The starting design is an antibody Fv modelled against an XRE family transcriptional regulator from the Terrabacteria group.

Target sequence: MNKQEFQEKYGMELKIARVRKKLTQEQLAEKIDSSSVYIGYVERGLQCPTIYQFLKIANALNINIKDFFKDFLD

Starting design: VH: EVQLVQSGAEVKKPGESLKISCKGSGYTFIYDEVGWVRQMPGKGLEWMGVINPDNSDTRYSPSFQGQVTISADKSISTAYLQWSSLKASDTAMYYCAREGVGEEDGVYRTGMDVWGKGTTVTVSS VL: QSVLTQPPSASGTPGQRVTISCSGSSSNSITRGVYWYQQLPGTAPKLFIYRNNERASGVPDRFSGSKSGTSASLAISGLRSEDEADYYCAALDSSLDAKVFGTGTKVTVL

Backbone model:
Amino acid sequence: MNKQEFQEKYGMELKIARVRKKLTQEQLAEKIDSSSVYIGYVERGLQCPTIYQFLKIANALNINIKDFFKDFLD
Amino acid sequence: EVQLVQSGAEVKKPGESLKISCKGSGYTFIYDEVGWVRQMPGKGLEWMGVINPDNSDTRYSPSFQGQVTISADKSISTAYLQWSSLKASDTAMYYCAREGVGEEDGVYRTGMDVWGKGTTVTVSS
Amino acid sequence: QSVLTQPPSASGTPGQRVTISCSGSSSNSITRGVYWYQQLPGTAPKLFIYRNNERASGVPDRFSGSKSGTSASLAISGLRSEDEADYYCAALDSSLDAKVFGTGTKVTVL
């Protein structure tokens, strides 16, 4: 999986996780001290979050890291 | 079921204003963006822009920036496309579509997965 | 601004395989996921393929998508009369953060 494929898949999984938690992009951005523009870019596969940014997102969405990444390296 | 219901056909004269609507049902409207697509008679599809109905953030195609206004009223699950002054060249079919995530049946739909039936706009003198 | 170029038409007899190309003018045009839409005459478009090769719900497995570099293609194996429609690719232009549709291909079943 190259970087672009990773970003696209990550963005899709993030959008699913956010919608399942009943959060808008603005509400998620507020929880991680970020912007809805940034969340939009990540979800569209235009940016790759740092590990730190991912951990903030995972805490905000209560993501199980194993489940979230189960199909990324296979 | 997830639906986008568009307002009826419009016949207008150049210089008149117009606002057409797209009402979402069967899903939580504020979680997904709504896009607008123009199709001129006998021509292809043109992406006009998209709105996040929760906060009304919009993005426009460069070709449509300043030419139309996309808006939403989340209290009634409705997106709008409007012109302040119509031109004959605005004669077209206008579709709305959801930029959605369709995961209920295990299928991902991260594109324009649900479309309205379209609104025909005719502008003639 | 990116242009996604498709052949204006493609045709085949029932049972044949038809392939529709979608070419970007730059590395920005289809480096993200490519989507395909079918538009039957007089109807709204319908999502057929998302993210290069994933079929949308209810789309027959005779439809398949692929991407290589700045080019993508939609293949219809076992062509049927009901496949006669216009087909559009679409992708995100990453530099403009704007979606772009391809020029469209009319598929005719002979």

H: and L: mark the heavy and light chains, and residues without a prefix belong to the target. Numbering is sequential along each chain. All structures and binding outcomes here are computational estimates, and none has been measured.

CDR-H1 and CDR-H2 cover the target's Lys22 to Glu26, while CDR-H3 lies along the helix bearing Met12, Lys15, Ile16 and Arg20. The light chain reaches Gln4, Glu8, Met12, Arg44 and Leu46. Each step is compared with the template, the best design so far.

## Step 1

Rate H:glycine 102 to arginine: helps, hurts, or neutral?

Prediction: Neutral, so the template stays. Neither residue makes a lasting target contact from this CDR-H3 position, which may explain the indifference.

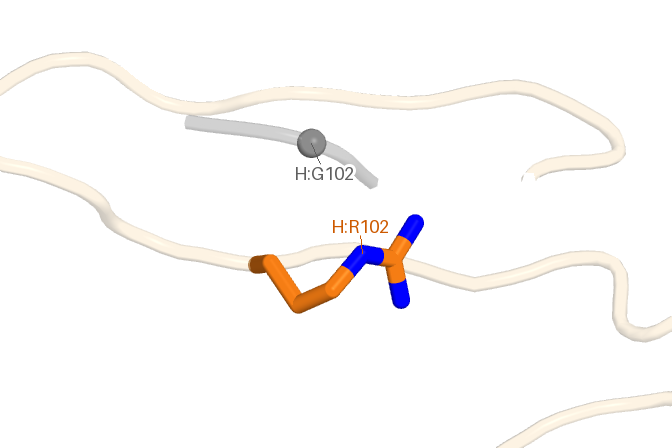
H:glycine 102 to arginine, with no target residue near enough to draw; close-ups show old side chains gray, new ones orange and target residues blue. In every panel, a dashed line is a polar contact in that particular model; the text follows the consensus of the predictions, so the two can differ.

## Step 2

Is binding better after H:glycine 100 to aspartate and L:arginine 32 to tyrosine, or not?

Prediction: Not. It's worse. In the template, H:Gly100 grazes Lys15 and L:Arg32 rests against Gln4. The variant cannot be placed reliably, so its contacts are unknown and neither replacement can be singled out.

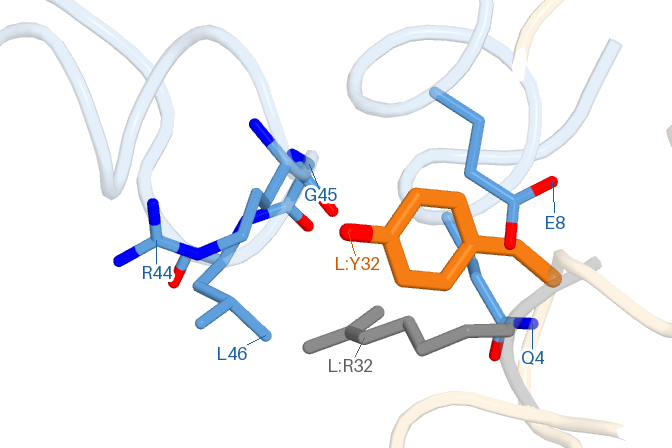
L:arginine 32 to tyrosine, overlaid on the template's pose near Gln4, Glu8 and Arg44.

## Step 3

Do H:asparagine 55 to phenylalanine and H:threonine 110 to arginine improve binding to the target?

Prediction: No, they make binding worse. Phenylalanine cannot supply H:Asn55's hydrogen bond to Glu26, and arginine brings a long, charged chain where H:Thr110 meets nonpolar Met12. Either could matter, but the variant's pose is too uncertain to tell.

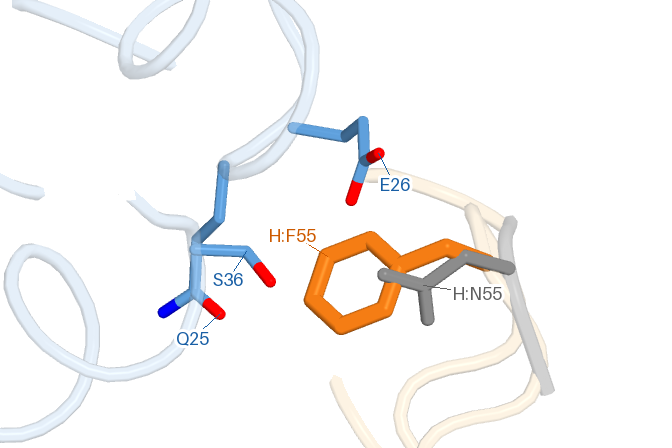
H:asparagine 55 to phenylalanine, overlaid on the template's pose near Gln25, Glu26 and Ser36.

## Step 4

Rate H:aspartate 54 to valine, H:tyrosine 108 to valine, H:threonine 110 to valine and L:leucine 92 to arginine: helps, hurts, or neutral?

Prediction: Hurts. The original residues provide a hydrogen bond to Thr24 and cover Met12, Ile16 and Leu46. Valine cannot make that bond, and arginine seems a poor partner for Leu46, but no dependable pose emerges to check either idea.

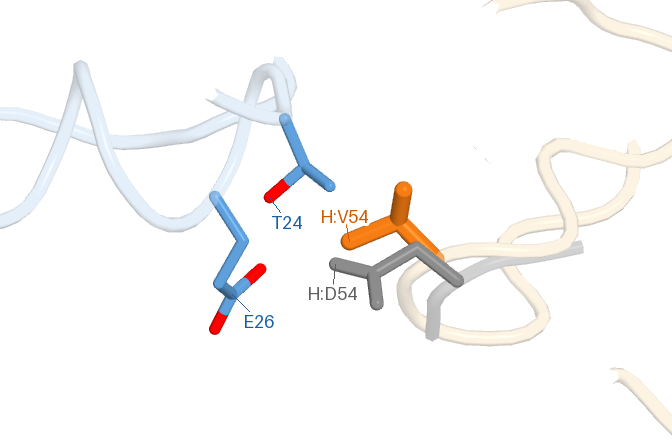
H:aspartate 54 to valine, overlaid on the template's pose near Thr24 and Glu26.

## Step 5

Is binding better after L:glycine 33 to arginine, or not?

Prediction: Not. It's worse. The backbone of L:Gly33 hydrogen-bonds to Glu8. Arginine might pair with that acid, yet the variant finds no convincing placement. Repulsion from neighbouring Lys9 is one possible reason.

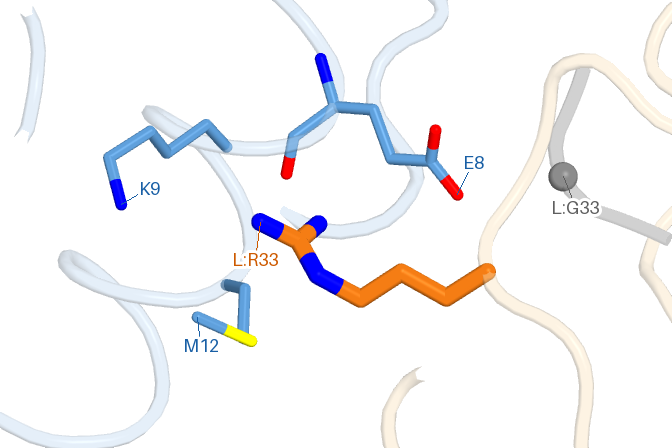
L:glycine 33 to arginine, with Glu8, Lys9 and Met12.

## Step 6

Does H:tyrosine 31 to lysine improve binding to the target?

Prediction: No, it makes binding worse. H:Tyr31 lies across Lys22, Leu23 and Thr24 and hydrogen-bonds to the Lys22 backbone. The lysine variant has no trustworthy pose, plausibly because this patch suits tyrosine's flat ring and hydroxyl.

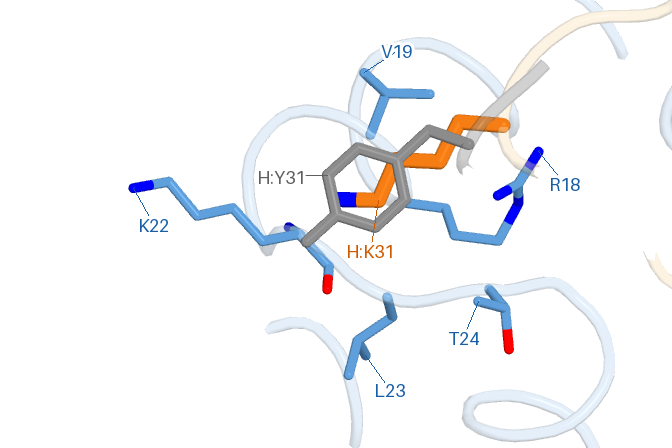
H:tyrosine 31 to lysine, with Arg18, Val19, Lys22, Leu23 and Thr24.

## Step 7

Rate H:arginine 59 to tyrosine and L:glycine 33 to phenylalanine: helps, hurts, or neutral?

Prediction: Helps greatly, and this becomes the template. H:Arg59 holds a positive charge against Arg44, whereas neutral tyrosine only brushes Arg44 and Tyr41. Arg44 switches its salt bridge from L:Asp97 to H:Glu33.

L:Phe33 keeps the backbone bond to Glu8 and lays its ring against Glu5, Glu8 and Lys9, whose carbon stems offer nonpolar surface. L:Arg32 also gains a salt bridge to Glu8. Less repulsion and fuller packing may both contribute.

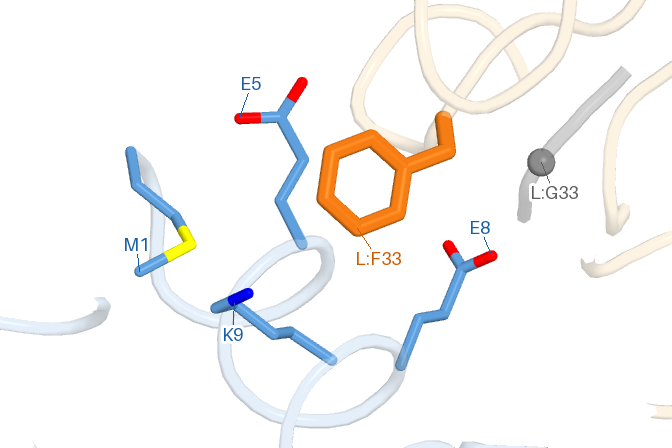
L:glycine 33 to phenylalanine, with Met1, Glu5, Glu8 and Lys9.

## Step 8

Is binding better after H:tyrosine 31 to tryptophan and H:aspartate 54 to phenylalanine, or not?

Prediction: Not. It's far worse. Tryptophan still covers Lys22 to Thr24, but loses the Val19 contact and the hydrogen bonds to Arg18 and Lys22 that tyrosine makes in this template. H:Phe54 touches Thr24 and Glu26 without bonding to Thr24. Added bulk apparently cannot substitute for these hydrogen bonds.

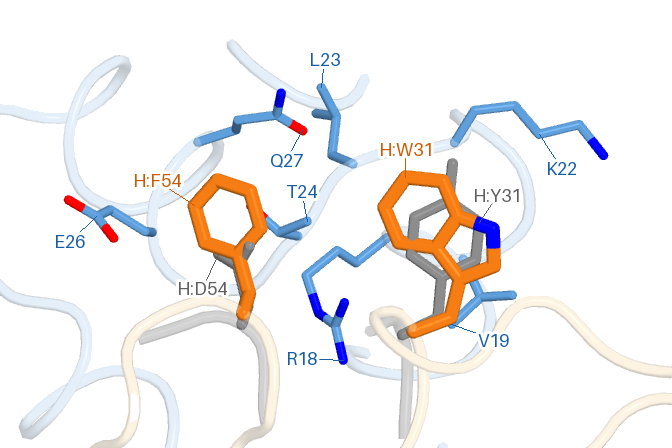
H:tyrosine 31 to tryptophan and H:aspartate 54 to phenylalanine, with Arg18, Val19, Lys22, Thr24 and Glu26.

## Step 9

Do H:tyrosine 31 to threonine, H:asparagine 55 to isoleucine, H:valine 101 to threonine and L:arginine 51 to asparagine improve binding to the target?

Prediction: No, they make binding much worse. Besides the H:Tyr31 network, they disturb H:Asn55's bond to Ser36, H:Val101's contact with Lys15 and Ile16, and L:Arg51's with Met12. The new pose is unreliable. Losing tyrosine is a suspect, given step 6.

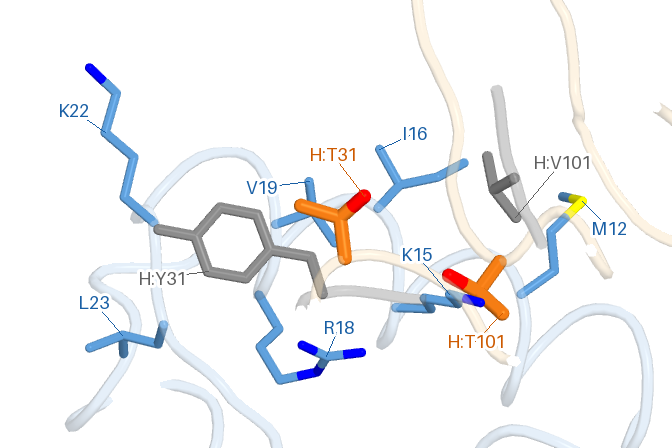
H:tyrosine 31 to threonine and H:valine 101 to threonine, overlaid on the template's pose near Lys15, Ile16, Val19 and Lys22.

## Step 10

Rate H:tyrosine 108 to serine, L:arginine 32 to tyrosine, L:asparagine 52 to serine and L:leucine 92 to alanine: helps, hurts, or neutral?

Prediction: Hurts badly. L:Tyr32 spreads over Met1, Glu5, Glu8 and Lys9 but lacks the Glu8 salt bridge. L:Ser52 loses the bond to Glu5, and L:Ala92 no longer reaches Leu46. H:Ser108 stays against Ile16 and gains a bond to Arg20. The light-chain losses may outweigh the gains, though no single cause is isolated.

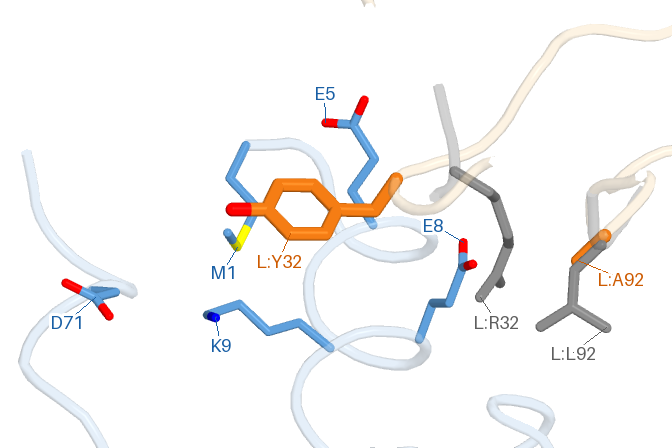
L:arginine 32 to tyrosine and L:leucine 92 to alanine, with the old binder overlaid on the new pose near Met1, Glu5, Glu8 and Lys9.

## Step 11

Is binding better after H:valine 101 to alanine, or not?

Prediction: Better, yes, and this is the new template. Valine presses against Lys15 and Ile16, while alanine only skims Lys15. Elsewhere, H:Asn55 gains a bond to Glu26. The reduced contact does not itself explain the gain; perhaps a smaller side chain lets CDR-H3 settle more comfortably.

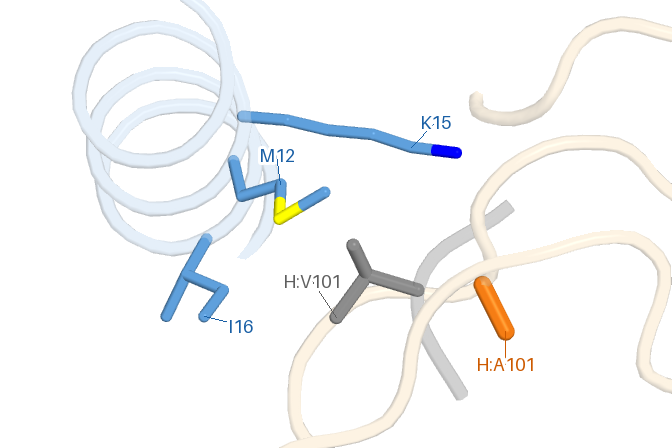
H:valine 101 to alanine, with Met12, Lys15 and Ile16.

## Step 12

Do H:isoleucine 30 to threonine, H:asparagine 52 to threonine, H:tyrosine 59 to arginine and H:alanine 101 to valine improve binding to the target?

Prediction: No, they make binding worse. H:Thr30 loosens the contact with Thr24, and H:Thr52 loses the bond to Gln25. H:Arg59 again puts positive charge beside Arg44. H:Val101 touches Met12, Lys15 and Ile16, but reverses step 11. Any of these could contribute.

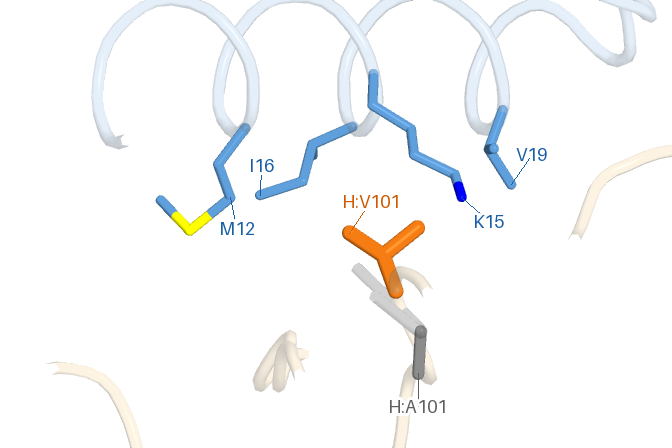
H:alanine 101 to valine, with Met12, Lys15, Ile16 and Val19.

## Step 13

Rate H:glycine 102 to arginine, H:tyrosine 108 to leucine, L:arginine 32 to glycine and L:lysine 99 to isoleucine: helps, hurts, or neutral?

Prediction: Helps, and all four enter the template. H:Arg102, neutral in step 1, now rests on Val19. H:Leu108 touches Ile16 more lightly than tyrosine, while H:Ala101 gains contact there and the H:Glu103 backbone bonds to Arg20. L:Gly32 gives up the Glu8 salt bridge, and L:99 has no lasting target contact either way. A reseated CDR-H3 may explain the gain, but credit cannot be assigned.

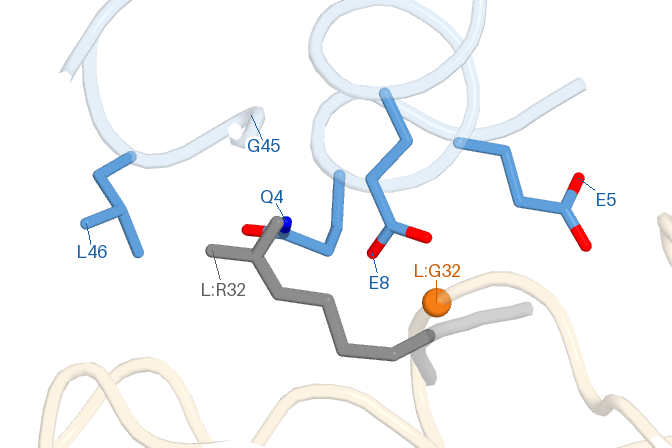
L:arginine 32 to glycine, with Gln4, Glu5, Glu8, Gly45 and Leu46.

## Step 14

Is binding better after H:aspartate 54 to threonine, or not?

Prediction: Not. It's worse. Threonine removes a negative charge near Glu26 and still touches Thr24, but no longer hydrogen-bonds to it. That bond appears to be worth more than the repulsion costs.

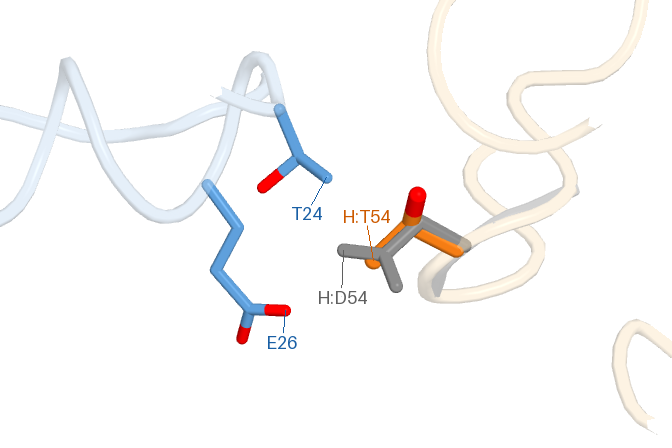
H:aspartate 54 to threonine, with Thr24 and Glu26.

## Step 15

Do H:aspartate 54 to glutamate, H:aspartate 57 to glutamate, L:phenylalanine 33 to leucine and L:leucine 92 to phenylalanine improve binding to the target?

Prediction: No, they make binding far worse. H:Glu54 keeps the Thr24 bond and adds bonds to the Gln25 and Glu26 backbone, but presses its charge against Glu26. H:Glu57 trades the Ser36 bond for contact with Val37. L:Leu33 loses Lys9, and L:Phe92 retains Leu46 while exchanging Glu8 for Gln4. Even conservative replacements seem to upset the fit when combined.

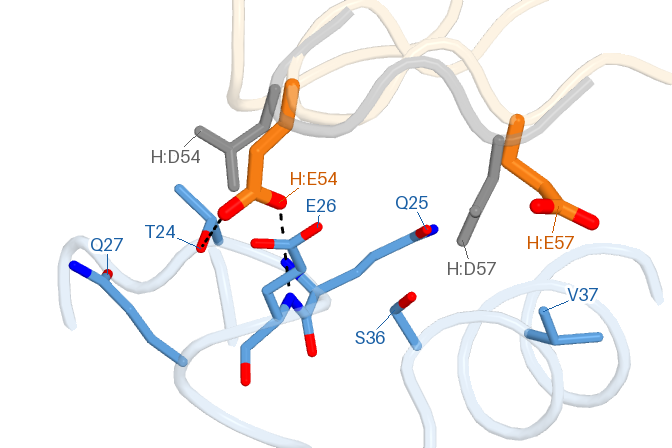
H:aspartate 54 to glutamate and H:aspartate 57 to glutamate, with Thr24, Gln25, Glu26, Ser36 and Val37.

## What the predictions favor

The best design comes from step 13 and carries the replacements of steps 7, 11 and 13. Its modelled interface is confident, and it is predicted to bind far better than the start.

Final design: VH: EVQLVQSGAEVKKPGESLKISCKGSGYTFIYDEVGWVRQMPGKGLEWMGVINPDNSDTYYSPSFQGQVTISADKSISTAYLQWSSLKASDTAMYYCAREGAREEDGVLRTGMDVWGKGTTVTVSS VL: QSVLTQPPSASGTPGQRVTISCSGSSSNSITGFVYWYQQLPGTAPKLFIYRNNERASGVPDRFSGSKSGTSASLAISGLRSEDEADYYCAALDSSLDAIVFGTGTKVTVL

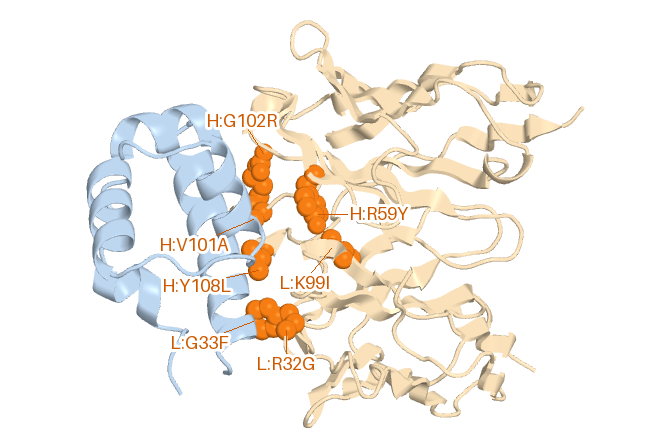
The final complex, with the target pale blue, the binder pale orange and side chains that differ from the start as orange spheres.

The predictions favor tyrosine at H:31 against Arg18 to Thr24, and aspartate at H:54 bonding to Thr24. Short polar side chains at H:52, H:55 and H:57 meet Gln25 and Ser36. Along the Lys15 and Ile16 helix, alanine suits H:101 better than valine, with H:Arg102 reaching Val19.

Phenylalanine at L:33 covers Glu5, Glu8 and Lys9, and leucine at L:92 covers Leu46. Arg44 appears best served by acidic H:Glu33 and a neutral H:59, although the evidence for these positions comes from combined replacements.

The models argue against lysine at H:31, arginine at L:33, positive charge beside Arg44 and giving up the Thr24 hydrogen bond. They also caution against adding bulk simply to touch more of the target.